# Minibinder design against a phosphoribosyltransferase domain-containing protein from Clostridia

Target sequence: MGRLTETILDAIYPPNLACAICGSEAHTDIHGLCAECAALIQPAGIIGGSGFIDDIYCAVHYTEHIAAAVHNYKYNDARYLCRFFASLIELPKDWQIDAVQPMPLHPNKLKKRGYNQSALIARELCKKYGLMLDESLAVRIKDTKSQRELDRSQRAENMKNAFSASGSVKNKRILIIDDVFTTGATMNECAKALKVKGAAYIYAASACMAGGDSAQ

Starting binder: SRSRRERRRRVFQLYYELREELRDFLDAVIRYVRERSDEEEFDRFIRRLFRSLLRIRDRRIRESGGRLSIRDLREEFRDLVRAVSFLFREWLRR

This is the structural model for those sequences.
């Protein structure tokens, strides 16, 4: 995508019609927030590594105001909010990223929702930073339906291999993108699969950081 | 009210979908022309393109006061696509 294309596009279809949180059509900032909503943003930052993830960054805390936008993004077909969430993410300057993997969405949720929230955010980030988007580096294994038919022992064994990673990740630094970070359990399993295939470093970034149950 | 907020979200969703479609179309056309034009020819194409698209936008603003509806968005988008297509086809015939 070229800068000239964006210049022409922004003149025809301005990128921010209204505040991403409250919907006010007043003047918005570079993130698409009115002054009042911008004042309520609580920056988060670098959290540090956990498990198989070498470093984690979250842009903002999951406040009541952000939760409304996240709800619309996930459940009310407000896919356009991907640009708002991506704008909040300011990747640490010292991160050296070879490819970006959006957190794979569970097949049932993808079918019901019709889009992967993390993929839309990752797409915007890749445009912003000139990064390579690759949705094929890790995939959710499709045996999840058959797991309901398995006994307890078989289910435990299958959960150990919930993700499959491509050998193309060998020696690469991979950024995993999600919309909301909570405990990081699923993200850690994705990172584990990438590391098993030889990824050198796993970064993770999310738009929002939730403290426990509020994001669910 | 909830009903008004829902209709507004649908208009916004369409707006951003059409924005994304126009972006992809513009990028493909501009890239194709850039790769096959000298600097003068490319600049001439871009100036004509931009002027044509702005004329369509200005008509929408004049006629609706900047307010958006599903019907107006779809009509404007159709006109934008036609304008890009027309200029691209003219360029191909040169």
């Amino acid at each position: 995508m070229g800068r000239l294309t964006e210049t022409i596009l922004d003149a025809i279809y301005p990128p921010n019609l209204a505040c991403a949180i409250c919907g006010s059509e007043a003047h918005t900032d570079i993130h698409g927030l009115c002054a009042e909503c911008a004042a309520l943003i609580q920056p988060a930052g670098i959290i540090g590594g956990s498990g198989f993830i070498d470093d984690i960054y979250c842009a903002v805390h999951y406040t009541e105001h952000i939760a409304a936008a996240v709800h619309n993004y996930k459940y009310n077909d407000a896919r356009y909010l991907c640009r708002f969430f991506a704008s909040l993410i300011e990747l640490p300057k010292d991160w050296q990223i070879d490819a970006v993997q959006p957190m794979p969405l569970h097949p049932n949720k993808l079918k019901k929702r019709g889009y992967n929230q993390s993929a839309l955010i990752a797409r915007e980030l890749c445009k912003k930073y000139g990064l390579m988007l690759d949705e094929s580096l890790a995939v959710r294994i499709k045996d999840t339906k058959s797991q309901r038919e398995l006994d307890r022992s078989q289910r435990a064994e299958n959960m150990k291999n919930a993700f499959s990673a491509s050998g193309s990740v060998k020696n690469k630094r991979i950024l995993i993108i999600d919309d909301v970070f909570t405990t990081g359990a699923t993200m850690n399993e994705c990172a584990k699969a990438l590391k098993v295939k030889g990824a050198a470093y796993i970064y993770a970034a999310s738009a929002c950081m939730a403290g426990g149950d509020s994001a669910q | 009210s909830r009903s008004r907020r829902e209709r507004r979200r649908r208009v916004f969703q369409l707006y951003y979908e059409l924005r994304e479609e126009l972006r992809d179309f513009l990028d493909a056309v501009i890239r194709y022309v850039r790769e096959r034009s000298d600097e003068e020819e490319f600049d001439r194409f871009i100036r004509r393109l931009f002027r044509s698209l702005l004329r369509i936008r200005d008509r929408r603003i004049r006629e609706s006061g900047g307010r958006l509806s599903i019907r107006d968005l779809r009509e404007e988008f159709r006109d934008l696509v036609r304008a890009v297509s027309f200029l691209f086809r003219e360029w191909l015939r040169r």

All structures and binding effects here come from model predictions, so experiments might show something different.

## Helix 1 and the target's loops

Trial 1 puts tryptophan in place of Gln13 and leucine in place of Arg19, both on binder helix 1, and predicted binding is essentially unchanged. Gln13's hydrogen bonds to the backbone of target Arg79 and Tyr80 disappear, as do Arg19's salt bridges to target Glu6 and Asp10. The binder shifts, and new packing by its Phe12 and Leu68 may compensate. The starting design remains the reference, the design that mutations are made on and compared with.

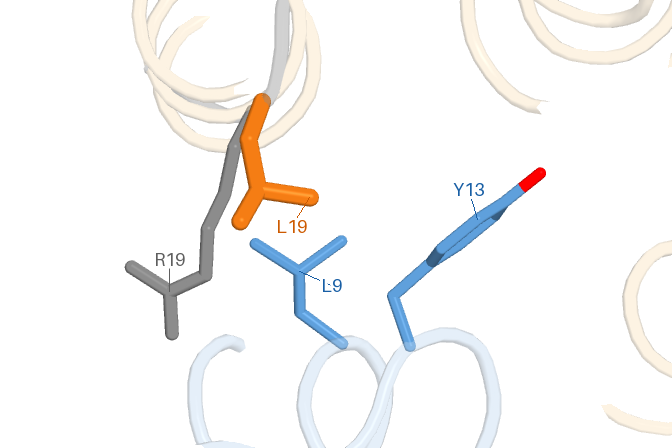
Leucine (orange) in place of Arg19 (gray) near target Leu9 and Tyr13 (blue), with the old binder laid onto the new pose. In every panel, a dashed line is a polar contact in that particular model; the text counts only contacts that most of the models share.

With tyrosine in place of Arg8 on helix 1 and glutamine in place of Leu53 on helix 2, trial 2 is predicted to bind worse. Tyrosine keeps the hydrogen bond to the backbone of target Gly23 but loses the salt bridge to target Glu25. Glutamine sets a polar group against the target's hydrophobic Ile12. Either change could be responsible.

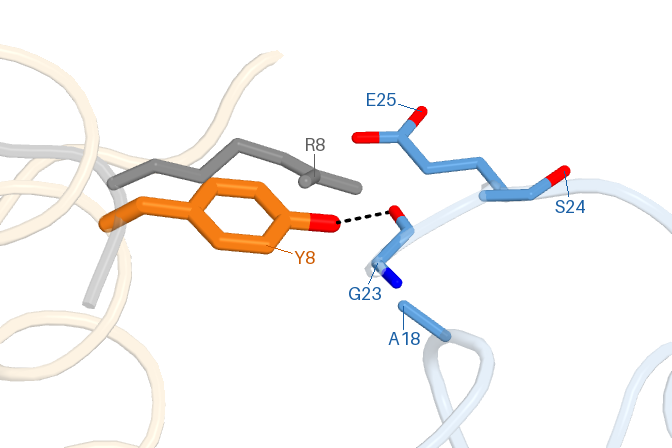
Tyrosine in place of Arg8, beside target Gly23, Ser24 and Glu25.

In trial 3, asparagine in place of Tyr15 on helix 1 improves predicted binding. The smaller side chain still touches target Leu17 but gives up packing with target Tyr13 and a hydrogen bond to the backbone of target Pro14. Binder Arg9 and Tyr16 newly reach target Asn72 and Cys82, respectively, though the contacts do not clearly explain the gain. This design becomes the reference.

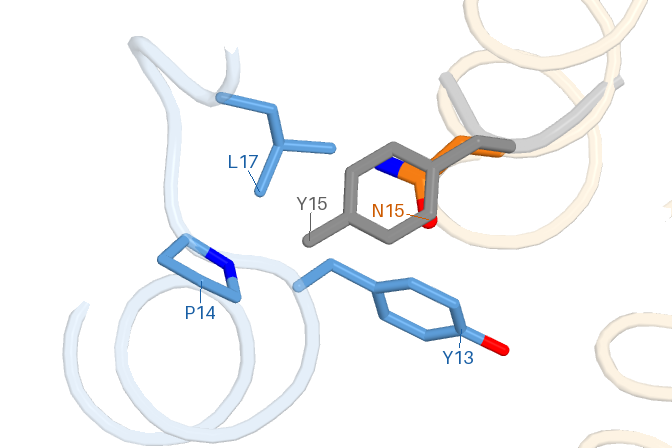
Asparagine in place of Tyr15, with target Tyr13, Pro14 and Leu17.

Trial 4, with glutamine in place of Arg9 and glutamate in place of Phe12, is disfavored by the calculation. Both new side chains hydrogen-bond to the target backbone, glutamine at Asn76 and glutamate at Leu17 and Ala18. However, a charge now lies against target Leu17 and Tyr80 where a nonpolar ring sat, and shielding it from water may cost more than those bonds return.

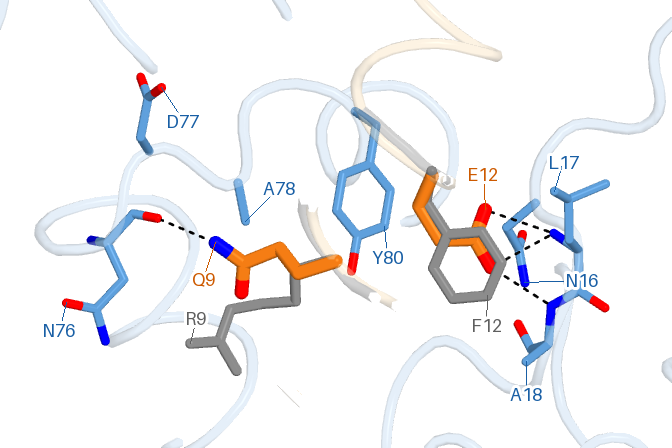
Glutamine in place of Arg9 and glutamate in place of Phe12, near target Leu17, Ala18, Asn76 and Tyr80.

## Helix 1 along the target's N-terminal helix

Trial 5 introduces tyrosine in place of both Arg19 and Leu22, and predicted binding is sharply reduced. In the reference, both residues rest against target Leu9 and Tyr13, and Arg19 pairs with target Glu6 and Asp10. The rings may crowd this patch, but the variant cannot be placed reliably enough to tell.

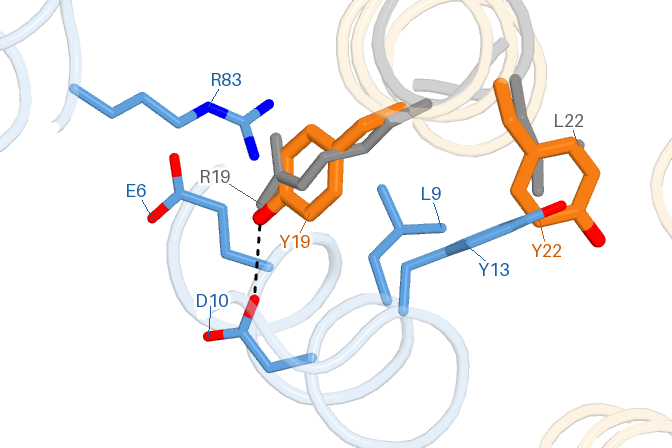
Tyrosines in place of Arg19 and Leu22, with target Glu6, Leu9, Asp10 and Tyr13.

Lysine in place of Arg19, in trial 6, is expected to reduce affinity. It retains the packing against target Leu9 and Tyr13 and the salt bridge to target Asp10, but loses the one to target Glu6. Arginine's broad guanidinium group seems better able to span these acids.

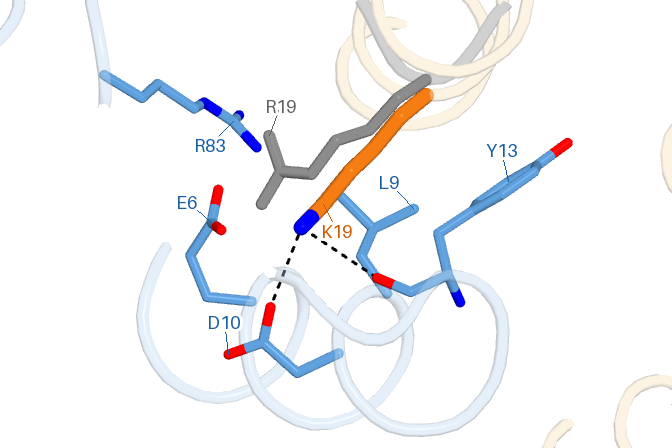
Lysine in place of Arg19, near target Glu6, Leu9, Asp10 and Tyr13.

Trial 7 combines serine in place of Arg19 with lysine in place of Ile30 and is predicted to bind far more weakly. No dependable pose emerges. Serine is probably too short to replace arginine's salt bridges and packing, while lysine adds a charge where isoleucine grazed target Leu4, Thr5 and Ile8.

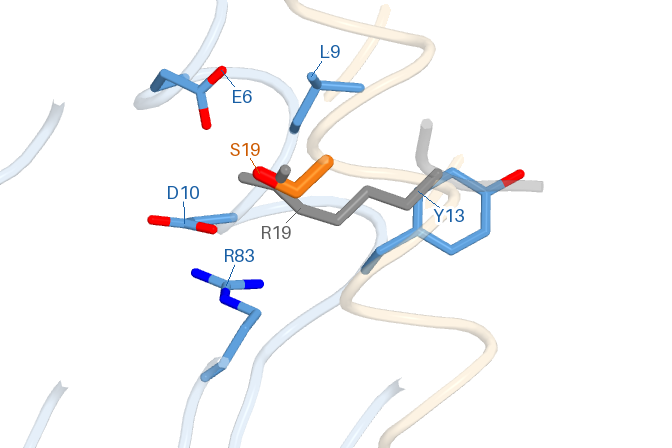
Serine in place of Arg19, laid onto the earlier pose beside target Glu6, Leu9, Asp10 and Tyr13.

In trial 8, leucine in place of Arg23 reduces predicted binding. Arginine touches target Leu9 and lies near the target's positive Arg123 and Lys127. Leucine removes that potential repulsion and adds packing with target Thr5 and Glu6, so the local contacts do not explain the result. Elsewhere, binder Leu26 and Leu80 lose touch with target Leu9 and Tyr13, which may contribute.

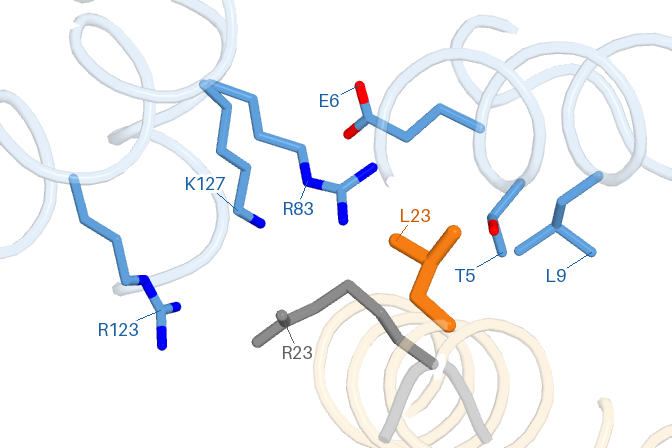
Leucine in place of Arg23, with target Thr5, Glu6, Leu9, Arg123 and Lys127.

Trial 9 has asparagine in place of Arg9 and aspartate in place of Arg23, a pair strongly disfavored by the calculation. Where Arg9 packed against target Asn72 and Asn76, asparagine forms hydrogen bonds, and aspartate still touches target Leu9. Binder Asp27, however, loses its hydrogen bond to target Thr5. An acid may suit the neighborhood of target Glu6 poorly, but the size of the drop is unexplained.

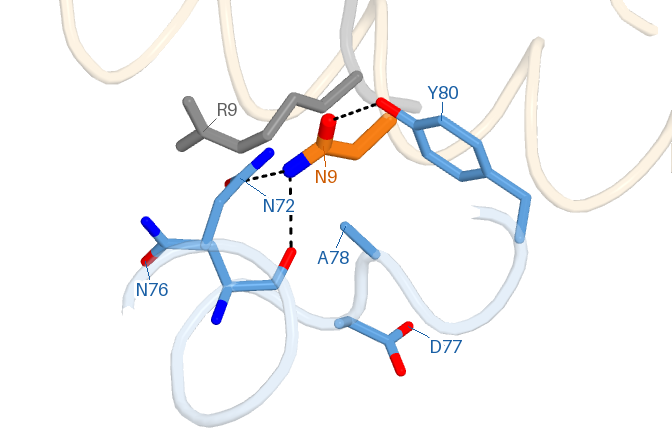
Asparagine in place of Arg9, near target Asn72, Asn76, Ala78 and Tyr80.

Tyrosine in place of Arg34, late in helix 1, leaves predicted binding about the same in trial 10. Arginine has no lasting partner on the target, while the ring reaches target Met1. Chain ends are often mobile, so this contact may be worth little. The mutation is not kept.

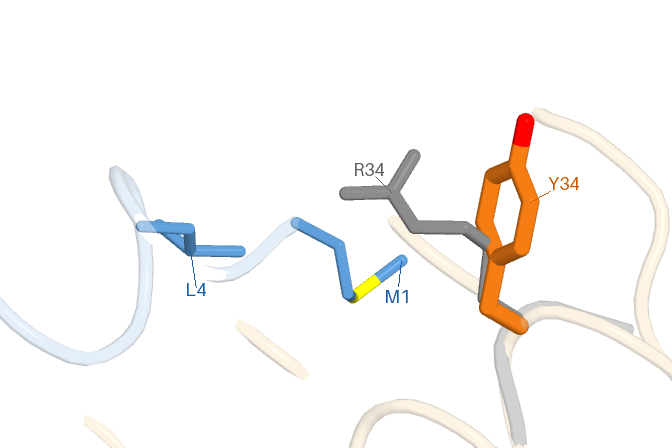
Tyrosine in place of Arg34, beside target Met1 and Leu4.

Trial 11 uses alanine in place of Arg8 and methionine in place of Arg19, and is predicted to bind much worse. Position 8 only brushes the target before and after. Methionine preserves packing with target Leu9, Tyr13 and Arg83 but cannot form salt bridges to target Glu6 and Asp10. That loss is a plausible cause, although trial 1 tolerates it in a shifted pose.

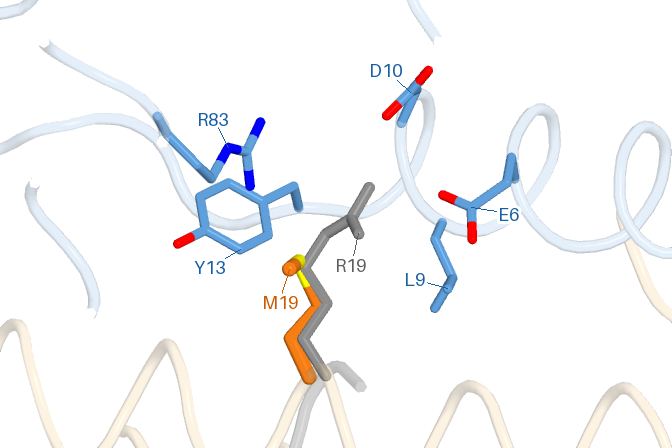
Methionine in place of Arg19, with target Glu6, Leu9, Asp10, Tyr13 and Arg83.

## Around target Leu17, Arg79 and Tyr80

Trial 12 puts valine in place of Gln13 and restores tyrosine in place of Asn15, and predicted binding is reduced. Valine touches target Asp77 but cannot make glutamine's hydrogen bonds to the backbone of target Arg79 and Tyr80. Binder Glu17 also loses its salt bridge to that arginine. Tyrosine regains its original contacts, but since it undoes trial 3, valine cannot be singled out.

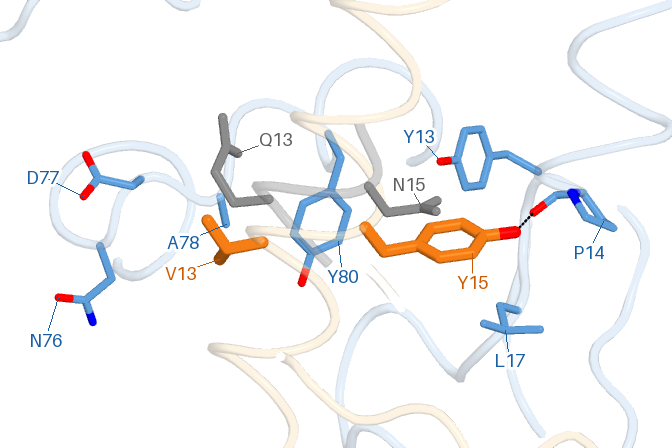
Valine in place of Gln13 and tyrosine in place of Asn15, near target Tyr13, Leu17, Asp77 and Tyr80.

Tryptophan in place of both Gln13 and Glu17, in trial 13, is expected to reduce affinity greatly. Binder Trp13 leans on target Arg79 without the backbone hydrogen bonds, and Trp17 gives up the salt bridge and finds no steady partner. This part of the target appears to reward polar pairing more than bulk.

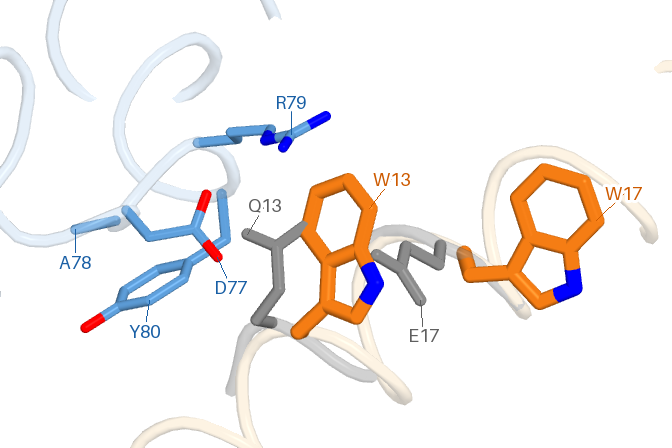
Tryptophans in place of Gln13 and Glu17, with target Asp77, Arg79 and Tyr80.

Trial 14, with leucine in place of Phe12 and glutamine in place of Glu76 on helix 3, is predicted to bind more tightly. Leucine stays against target Leu17 and Tyr80 while releasing target Ala18, and binder Gln13 gains packing with that tyrosine. Position 76 only skims the target either way. A smaller hydrophobic residue may let helix 1 settle better, but neither mutation is tested alone. Both enter the reference.

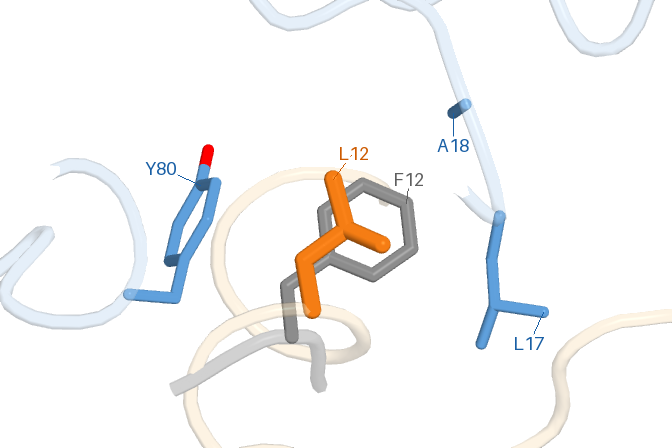
Leucine in place of Phe12, beside target Leu17, Ala18 and Tyr80.

## The hydrophobic stretch from target Ile8 to Tyr13

In trial 15, alanine in place of Phe50 on helix 2 is disfavored by the calculation. The ring covers target Ile8 and Ala11, whereas alanine reaches only the isoleucine. The loss of buried hydrophobic surface is the likely reason.

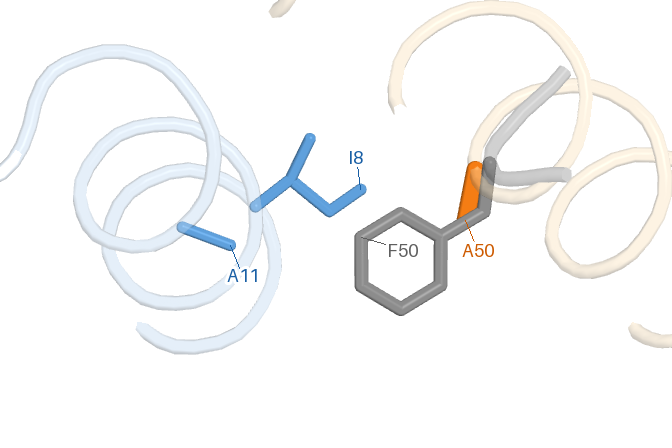
Alanine in place of Phe50, with target Ile8 and Ala11.

Trial 16 puts alanine in place of Leu18 on helix 1, with no appreciable change in predicted binding. Both side chains touch target Tyr13, suggesting that leucine's extra length adds little. The reference keeps leucine.

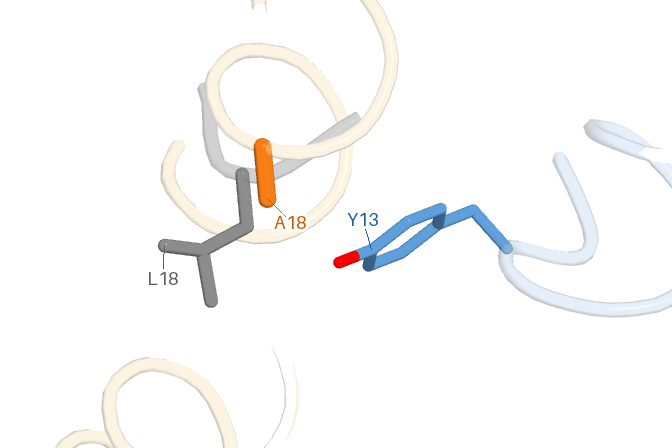
Alanine in place of Leu18, next to target Tyr13.

With tyrosine in place of Phe50 and alanine in place of Leu53, trial 17 leaves predicted binding roughly unchanged. Tyrosine keeps the ring's contacts with target Ile8 and Ala11 and adds target Thr7, while alanine retains only a glancing contact with target Ile12. A gain and a loss may cancel. Neither mutation is carried forward.

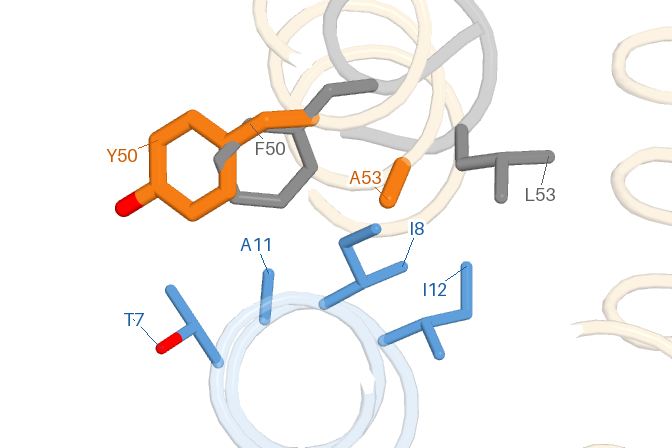
Tyrosine in place of Phe50 and alanine in place of Leu53, near target Thr7, Ile8, Ala11 and Ile12.

## The whole interface

The best design comes from trial 14 and is predicted to bind far better than the start. It carries leucine in place of Phe12, asparagine in place of Tyr15 and glutamine in place of Glu76.

Final binder: SRSRRERRRRVLQLNYELREELRDFLDAVIRYVRERSDEEEFDRFIRRLFRSLLRIRDRRIRESGGRLSIRDLREQFRDLVRAVSFLFREWLRR

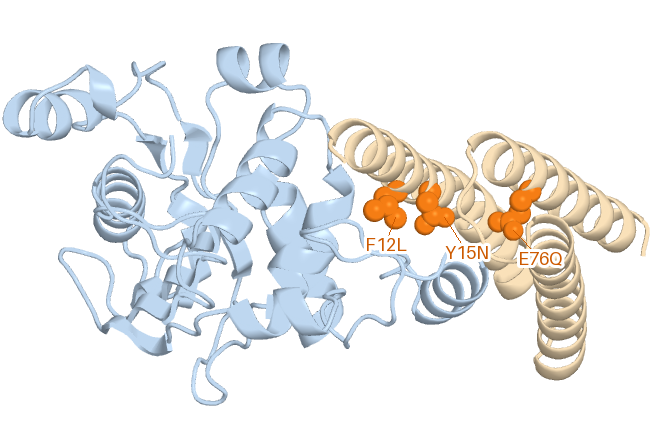
The final complex, with the target pale blue, the binder pale orange and the side chains that differ from the start as orange spheres.

Along the target's N-terminal helix, the predictions favor hydrophobic cover: an aromatic ring at binder position 50 over target Ile8 and Ala11, with binder Leu22 and Leu53 against target Leu9 and Ile12. They also favor arginine at positions 19 and 23, near the target's acidic Glu6 and Asp10.

Around target Leu17, Arg79 and Tyr80, they favor a nonpolar residue such as leucine at binder position 12 and asparagine over tyrosine at 15, with binder Gln13 bonding to the target backbone and Glu17 pairing with target Arg79.

The predictions argue against shrinking binder Phe50 to alanine or replacing Arg19, even with lysine. Less certainly, since the evidence comes from paired mutations, they disfavor acids at positions 12 and 23 and bulky rings at 17, 19 and 22.